Student: A lone tryptophan stands out in this site, on a helix of the target, NADPH dehydrogenase from Anaeramoeba flamelloides. We have an 80-residue minibinder to go with it.

Target: MFLINRGVSSLNKENIMENGPYKNKKAILSLSTGGQKLMYENKGVNGDISKILYPITFGTLYYSGFQVFRPCCHFGAAHSDKLGKQYIEAWKVRLTSILNNENINLIEFNTTEKYENGILKSETDQINFNNFVKKKK

Starting binder: DDDDDDDDFPIVRLFKVLLFDKNRFLVIDLPPVDPGGSPGDQILQMAIRLRRKLKKLALSGDFDRNLPDLDAFLRFLSSS

The two are predicted to dock like this:
């Protein structure tokens, strides 16, 4: 339900994004795919994973107020004990970083003041989906 | 080592969303419901289910209560 501005104001900035009900809370996706990583890049048949997940990372989590971290993606089935241990250690690192309030993997989505009537005001604030970072020249 | 053929067809399999408030956390499970849907349909279904769970959670206030301690969980994982 994205029709929160109807009949009251053109954009209800008071209840979305950094002002949403989950402000000051954090979120991260953990997911796996059947396909290999290359299938989820710009030239892959499935396209860039960051763009595929945008309705969830931005449209749901960030829009509700969460600070959203880059997803932890496990591409392809990995059933070896060595790969399993590597994934667990990667998870410990990511979770420890979040616990220590480190923002190294935080996705820098735009806050409400960057938009006017739902349209981004500056090209330099466009998000680079390859790494969920803002576009630079 | 058997073929897990269902994993070859889903474009994205979303397992979990981890939500944090300081050192407390909550896990929301988003397993595939209909593997035969298009990639866009699967993402839409997952987004709808997640949004419904987040709305219910905000209304109940459960997120702010009785959540496991992330620091204790990390120490448990390290002790295996």
């Amino acid at each position: 339900m994205f029709l929160i501005n109807r009949g009251v104001s053109s954009l209800n900035k008071e209840n979305i994004m950094e002002n949403g009900p989950y402000k000051n809370k954090k979120a991260i996706l953990s997911l796996s795919t059947g396909g290999q990583k290359l299938m989820y890049e710009n030239k892959g048949v499935n396209g860039d994973i960051s763009k595929i997940l945008y309705p969830i990372t931005f449209g749901t989590l960030y829009y509700s107020g969460f600070q959203v971290f880059r997803p932890c993606c496990h591409f392809g089935a990995a059933h070896s004990d060595k790969l399993g241990k590597q994934y667990i250690e990667a998870w410990k690192v990511r979770l420890t970083s979040i616990l220590n309030n480190e923002n190294i993997n935080l996705i820098e989505f735009n806050t409400t003041e960057k938009y006017e009537n739902g349209i981004l005001k500056s090209e330099t604030d466009q998000i680079n989906f390859n790494n969920f970072v803002k576009k630079k020249k | 080592d058997d073929d897990d053929d269902d994993d070859d067809f889903p474009i994205v399999r979303l397992f979990k969303v981890l939500l944090f408030d300081k050192n407390r956390f909550l896990v929301i499970d988003l397993p595939p419901v209909d593997p035969g849907g298009s990639p866009g349909d699967q993402i839409l279904q997952m987004a709808i289910r997640l949004r419904r769970k987040l709305k219910k959670l905000a209304l109940s206030g459960d997120f702010d209560r009785n959540l496991p301690d992330l620091d204790a969980f990390l120490r448990f994982l390290s002790s295996s």

What lies around that tryptophan, W91?

Tutor: Target L95, I98 and L99 continue a greasy stripe along its helix. The binder pairs a strand with the target's K26 to S32 and lays helices on either side, over that stripe and over target I52 to L61. Every structure here is computed, and every statement about binding is inferred from those models without measurement. Each design is compared with the best so far, the reference.

Student: Take R13Y+F15H+L19W+F20Y, in the binder's strand. R13 pairs with target S32, F15 grazes S30 and L31, L19 meets A27 and F66, and F20 lies against K26, I28, L95 and I98.

Tutor: Predicted affinity decreases. Y13 and H15 sit against target S32, and W19 trades A27 for Y22. Y20 keeps its backbone bond to K26, but its ring now meets only L99. A hydroxyl may suit that greasy patch poorly, though the swaps cannot be judged separately.

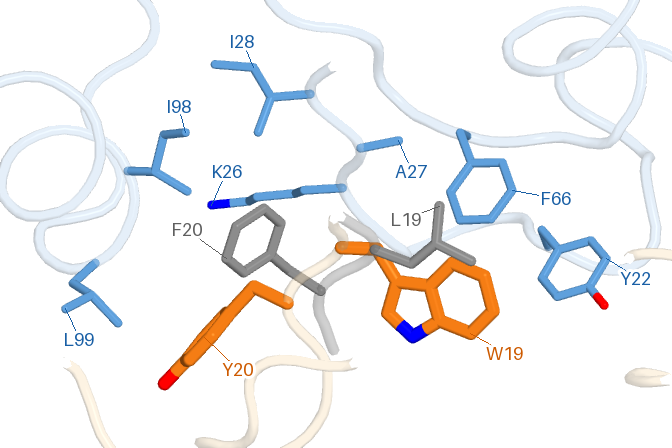
F20Y and L19W near target Y22, I28, F66 and L99, with old side chains gray, new ones orange and target residues blue. The close-ups each come from a single predicted structure, whose polar contacts are dashed; a bond that most other predictions lack is treated as absent in the text.

Student: What about L50W? That leucine, on the binder's second helix, rests against target T60 and L61.

Tutor: It comes out far behind in the prediction, with no reliable placement of the binder. Probably a space that fits leucine cannot take an indole ring.

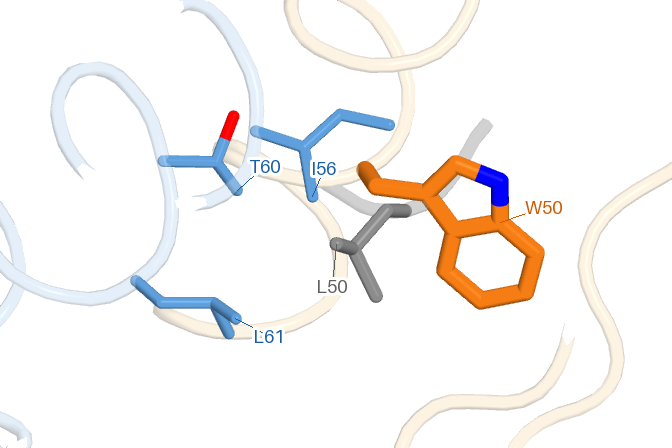
L50W beside target I56, T60 and L61.

Student: And P10N, in the loop before the binder's strand? The proline only brushes target Y40.

Tutor: Predicted affinity increases, and this becomes the reference. N10 still only brushes Y40, while binder N23 gains contact with target L99 and binder L70 with I98. Removing proline may let the loop settle, but the local contacts don't explain the gain.

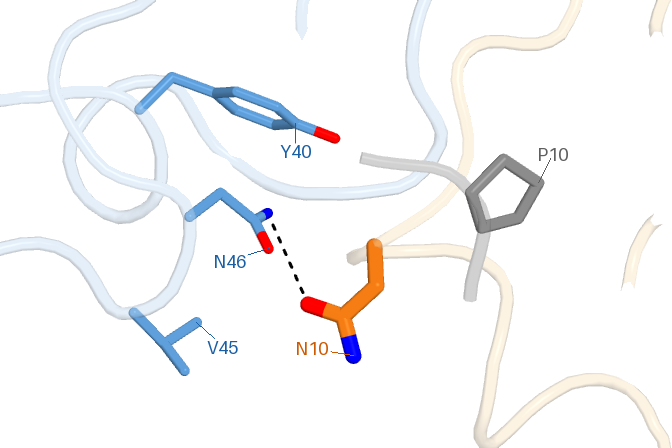
P10N near target Y40, V45 and N46, with the old binder overlaid on the new pose.

Student: Now I11G+V12I+L18Y+L74I. In this reference, I11 skims target S32 to G34 and Y40, V12 touches L31, L18 pairs with I28 and meets W91, and L74 covers L95 and L99.

Tutor: The set is expected to enhance affinity, so all of it joins P10N in the reference. G11 forms a backbone hydrogen bond with target G34, Y18 adds S30 while keeping W91, I74 retains the leucine's partners, and I12 makes only light contact. Longer backbone pairing and a broader ring could both help, but neither is tested alone.

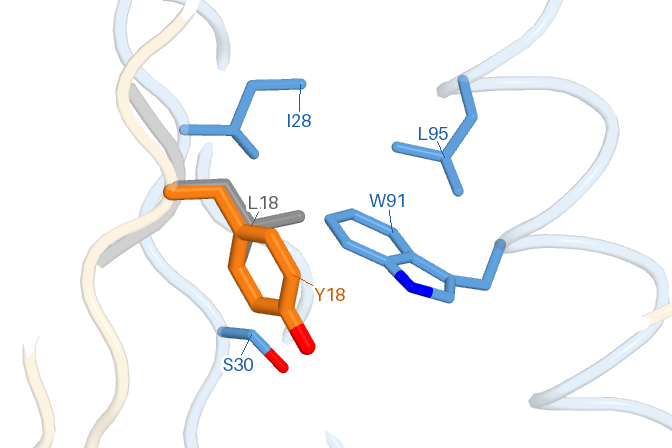
L18Y among target I28, S30, W91 and L95.

Student: How does A58L fare? The alanine, on the second helix, touches target Y22 and bonds to it through its backbone.

Tutor: Predicted affinity is about unchanged, so the reference stays. L58 keeps the hydrogen bond, but its packing moves to target P21, apparently an even trade.

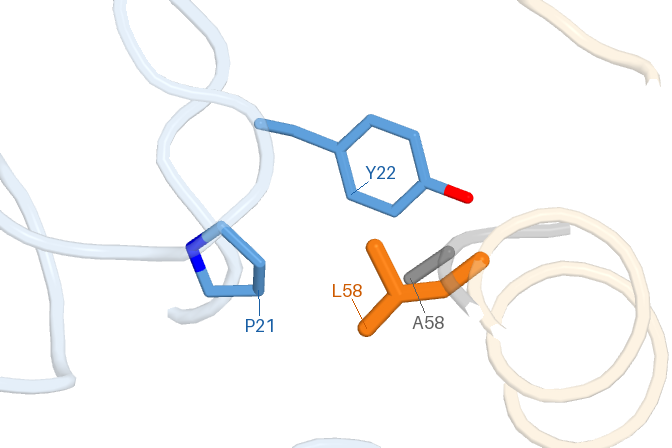
A58L beside target P21 and Y22.

Student: M46Q is on the same helix, where methionine hardly reaches target I56.

Tutor: It comes out level in the prediction. Glutamine is just as marginal there, which suggests that this position carries little of the interface.

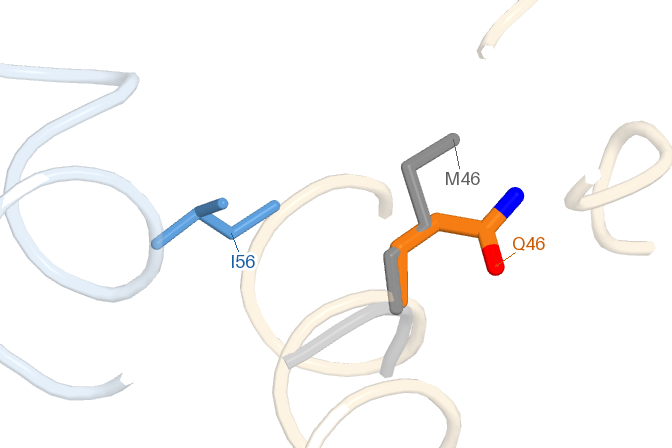
M46Q near target I56.

Student: What of D7M, in the binder's acidic first helix? The aspartate grazes target G34 and A78.

Tutor: No real change in affinity is expected. Methionine finds no lasting partner, so its greasy side chain presumably has nothing to bury against.

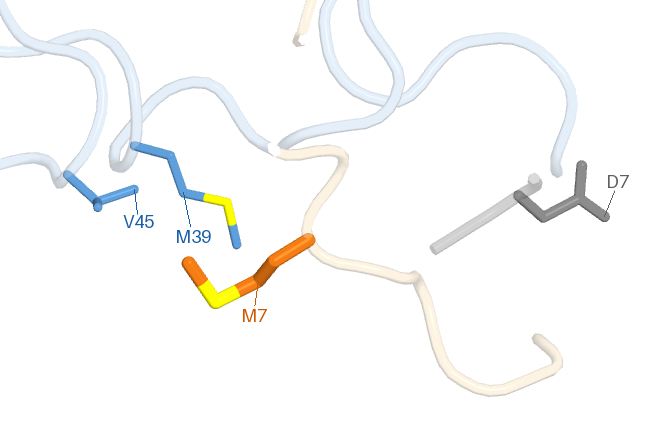
D7M with target M39 and V45, the old binder superimposed on the new pose.

Student: K16Q alters the strand, where the lysine's backbone pairs with target S30.

Tutor: The prediction is a tie. Q16 makes the same bond, as one would expect of a contact that needs only the main chain.

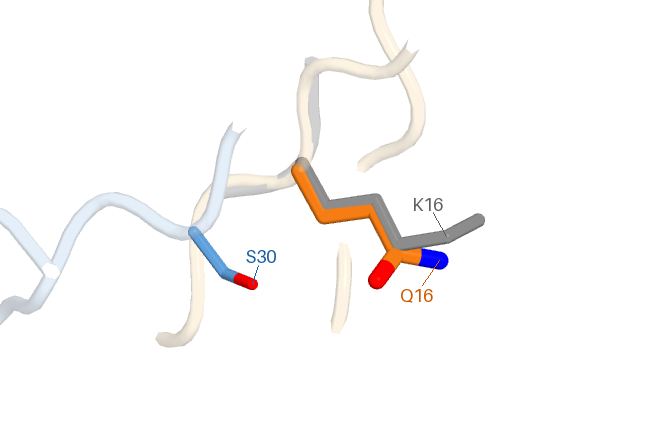
K16Q opposite target S30.

Student: Consider L14N+A47L+F63L+L77V. L14 bonds to target S32, A47 touches P55, F63 meets Y22 and K25, and L77 leans on K92.

Tutor: This is predicted to destabilize the complex, despite some new contacts. N14 adds a hydrogen bond to target S32, L47 reaches I56 and L63 reaches F66. However, V77 lets go of K92, and binder I43 and L44 lose P55. Perhaps the larger residue at 47 props the helix away, though any of the swaps could contribute.

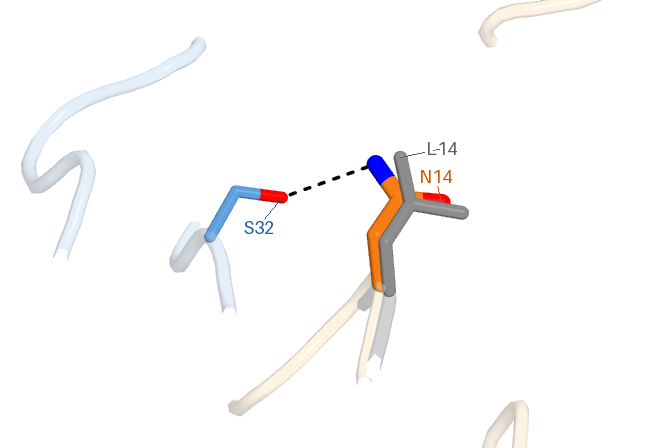
L14N opposite target S32.

Student: And D71N, on the third helix, where the aspartate lies against target L99?

Tutor: Predicted affinity holds steady. Asparagine is similar in shape and keeps the contact, so the charge seems unimportant.

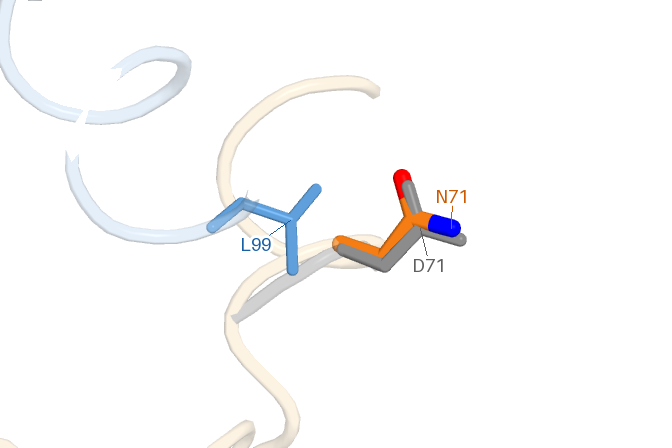
D71N beside target L99.

Student: Then D7N+G11S+I43V+A47S. D7 grazes target G34 and A78, G11 pairs with G34, I43 covers I52, L53, P55 and I56, and A47 touches P55.

Tutor: It finishes neither ahead nor behind in the prediction. N7 has no steady partner, and S11 preserves the G34 bond, so that bond does not require glycine. V43 gives up target P55, S47 adds I56, and binder D8 and F9 gain loop contacts. Small gains and losses may cancel.

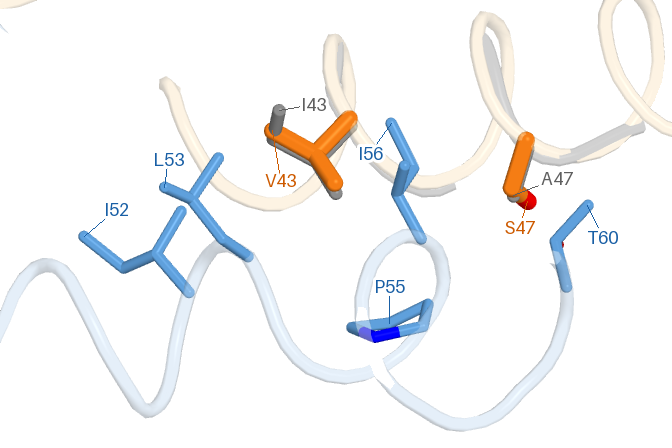
I43V and A47S facing target I52, L53, P55, I56 and T60.

Student: What happens with F9M+L14Y+Y18N+A47P? F9 skims target G34 and G35, L14 bonds to S32, Y18 lies against S30 and W91, and A47 touches P55.

Tutor: Predicted affinity decreases sharply, and the modelled pose is too uncertain to read contacts from. Proline may disrupt the second helix, and asparagine offers W91 little nonpolar surface, but both are only suspects.

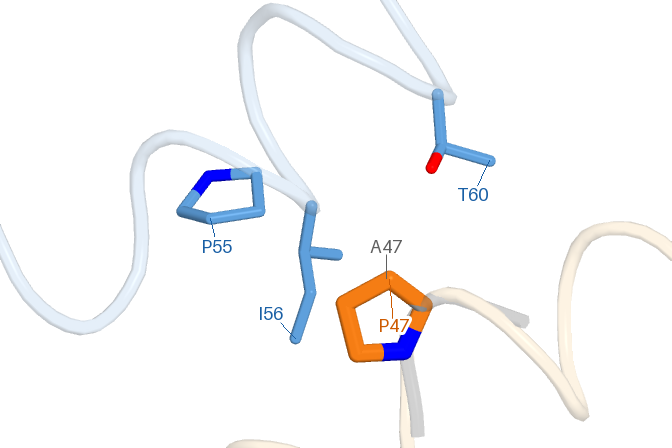
A47P near target P55, I56 and T60.

Student: S78D sits near the binder's C terminus, with the serine just within reach of target K92.

Tutor: Expected affinity stays much the same, although D78 forms a salt bridge with K92. Exposed charges are already well hydrated, so pairing them may gain little.

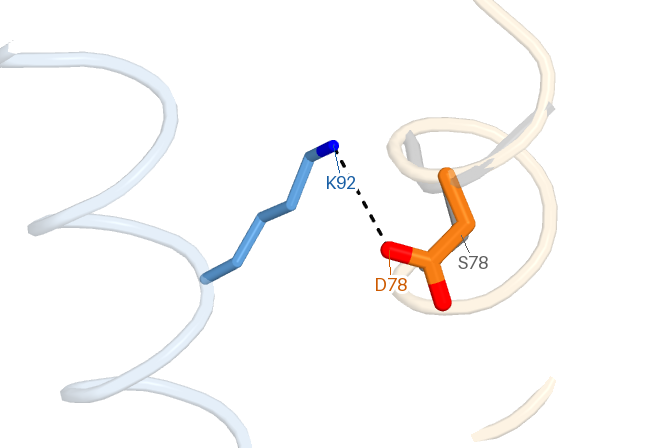
S78D beside target K92.

Student: How about R13Q+Y18L+Q45S+F73E? R13 pairs with target S32 and touches T33 and G34, Y18 meets S30 and W91, Q45 has no regular partner, and F73 rests on L95.

Tutor: The combination is expected to reduce affinity. Q13 loses target G34, L18 exchanges S30 for L95, and neither S45 nor E73 holds a contact. Binder L44 and A47 also come off P55. Replacing a ring with a charge beside the greasy stripe is a plausible cost, but it isn't isolated.

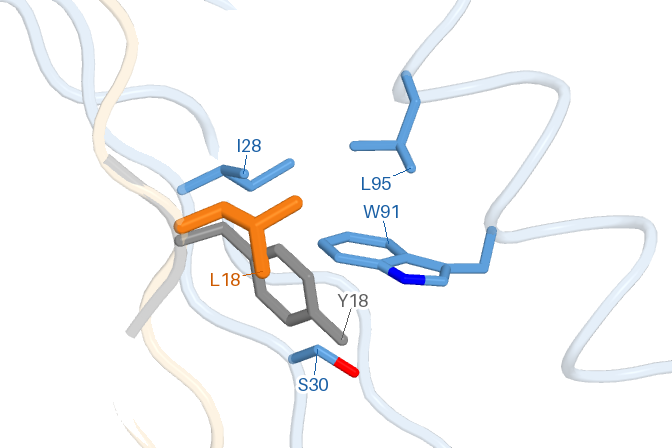
Y18L among target I28, S30, W91 and L95.

Student: Take K16L+F20L+A47E+I74E. K16 pairs with target S30, F20 pairs with K26 and reaches I28, L95 and I98, A47 touches P55, and I74 covers L95 and L99.

Tutor: The complex is predicted to be strongly destabilized, and the pose moves. L20 loses its hold, while L16 meets target A27, L29 and L61. Binder F15 now pairs with S30, suggesting that the strand has slipped register. E47 bonds to target T60 and E74 turns to K92, but these polar contacts apparently cannot make up for the disruption.

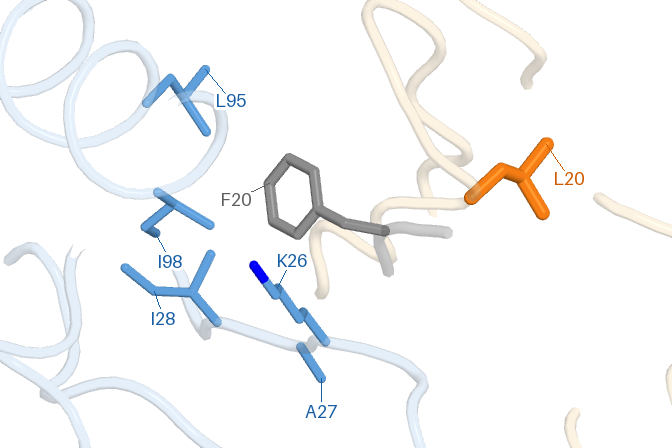
F20L with target K26, A27, I28, L95 and I98.

Student: And F15A+L19Q+P39N+L44K? In the reference, F15 nestles among target L29, L31, L53 and I56, and L19 meets A27 and F66. On the second helix, P39 touches Y40, N46 and I52, and L44 touches P55.

Tutor: It falls far behind in the prediction. The binder shifts, none of the new side chains keeps a partner, and backbone bonds to target S32 and G34 disappear. Removing so much nonpolar surface together probably leaves too little to hold the strand in place.

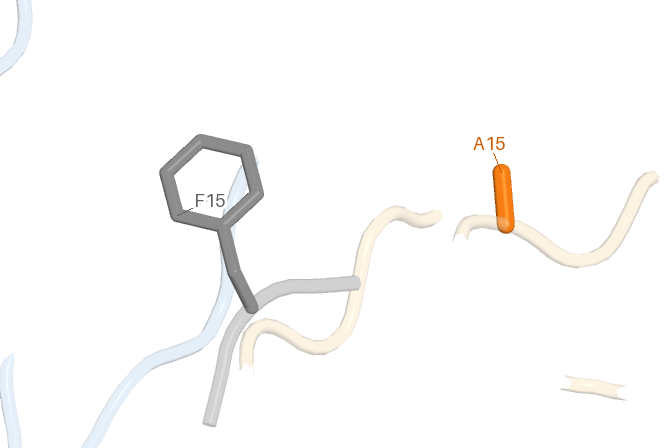
F15A, with the old binder overlaid on the new pose and no target residue near enough to draw.

Student: What does S78A do, given the serine's faint contact with target K92?

Tutor: Predicted affinity barely moves. Alanine makes the same faint contact. With serine, aspartate and alanine all comparable, the position looks permissive.

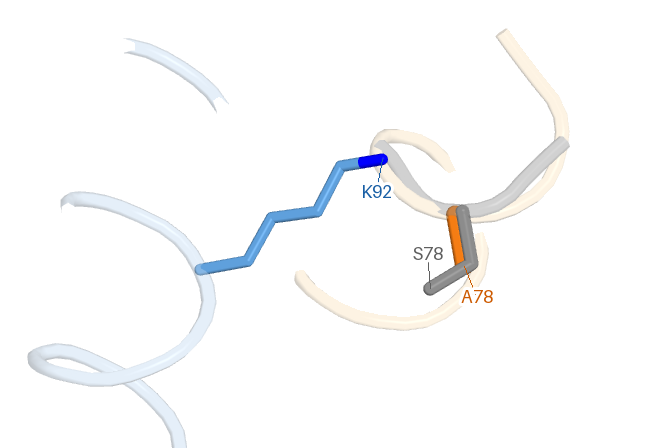
S78A beside target K92.

Student: R51E reverses a charge on the second helix. The arginine lies against target T60 and hydrogen-bonds to it and to the backbone of P55.

Tutor: The two come out about even in the prediction. E51 loses those bonds and touches target L3 instead, and binder P39 and I43 shed some packing. The contacts don't explain why this costs so little.

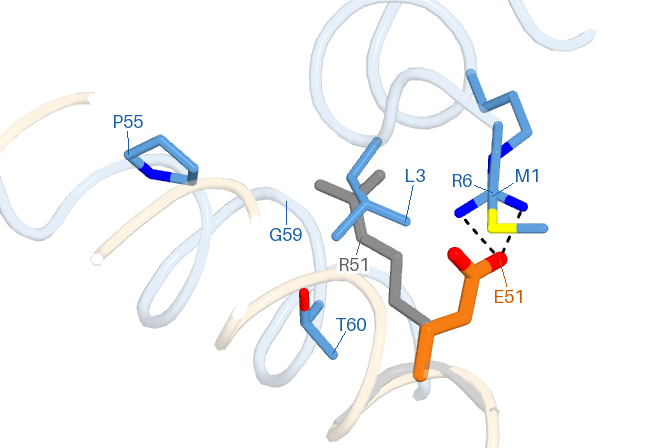
R51E with target L3, R6, P55, G59 and T60.

Student: Which design is best overall?

Tutor: The reference carrying P10N+I11G+V12I+L18Y+L74I, which comes out ahead of the start in the prediction and has a confidently modelled interface.

Final binder: DDDDDDDDFNGIRLFKVYLFDKNRFLVIDLPPVDPGGSPGDQILQMAIRLRRKLKKLALSGDFDRNLPDLDAFIRFLSSS

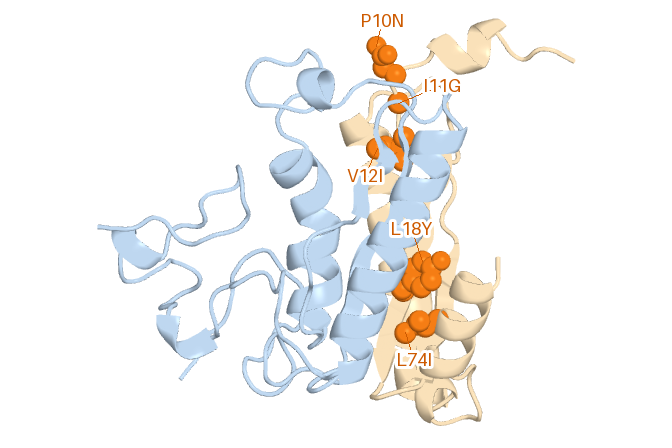
The whole final complex, with the target pale blue, the binder pale orange and side chains that differ from the start as orange spheres.

Student: So what does this target want from a binder?

Tutor: The predictions favor a strand paired in register along target K26 to S32, extended by binder N10 and G11 bonding to G35 and G34. Nonpolar side chains flank that pairing. On one side, binder F15, V17 and L19 cover target L29, L31, L61 and F66, while I43 and L50 meet the I52 to L61 stretch. On the other, rings at binder 18 and 20 meet target W91, I28 and L95, with L70, F73 and I74 along the greasy stripe. Much of this rests on grouped swaps, so individual contributions remain uncertain.

Binder positions 7, 16, 46, 51, 58, 71 and 78 tolerate the single swaps tried, without predicted gain. The predictions argue against tryptophan at 50 and, more tentatively, against proline or bulk at 47, where alanine or serine fits. They also disfavor trading the nonpolar contacts for small, polar or charged side chains, even when a new hydrogen bond or salt bridge appears.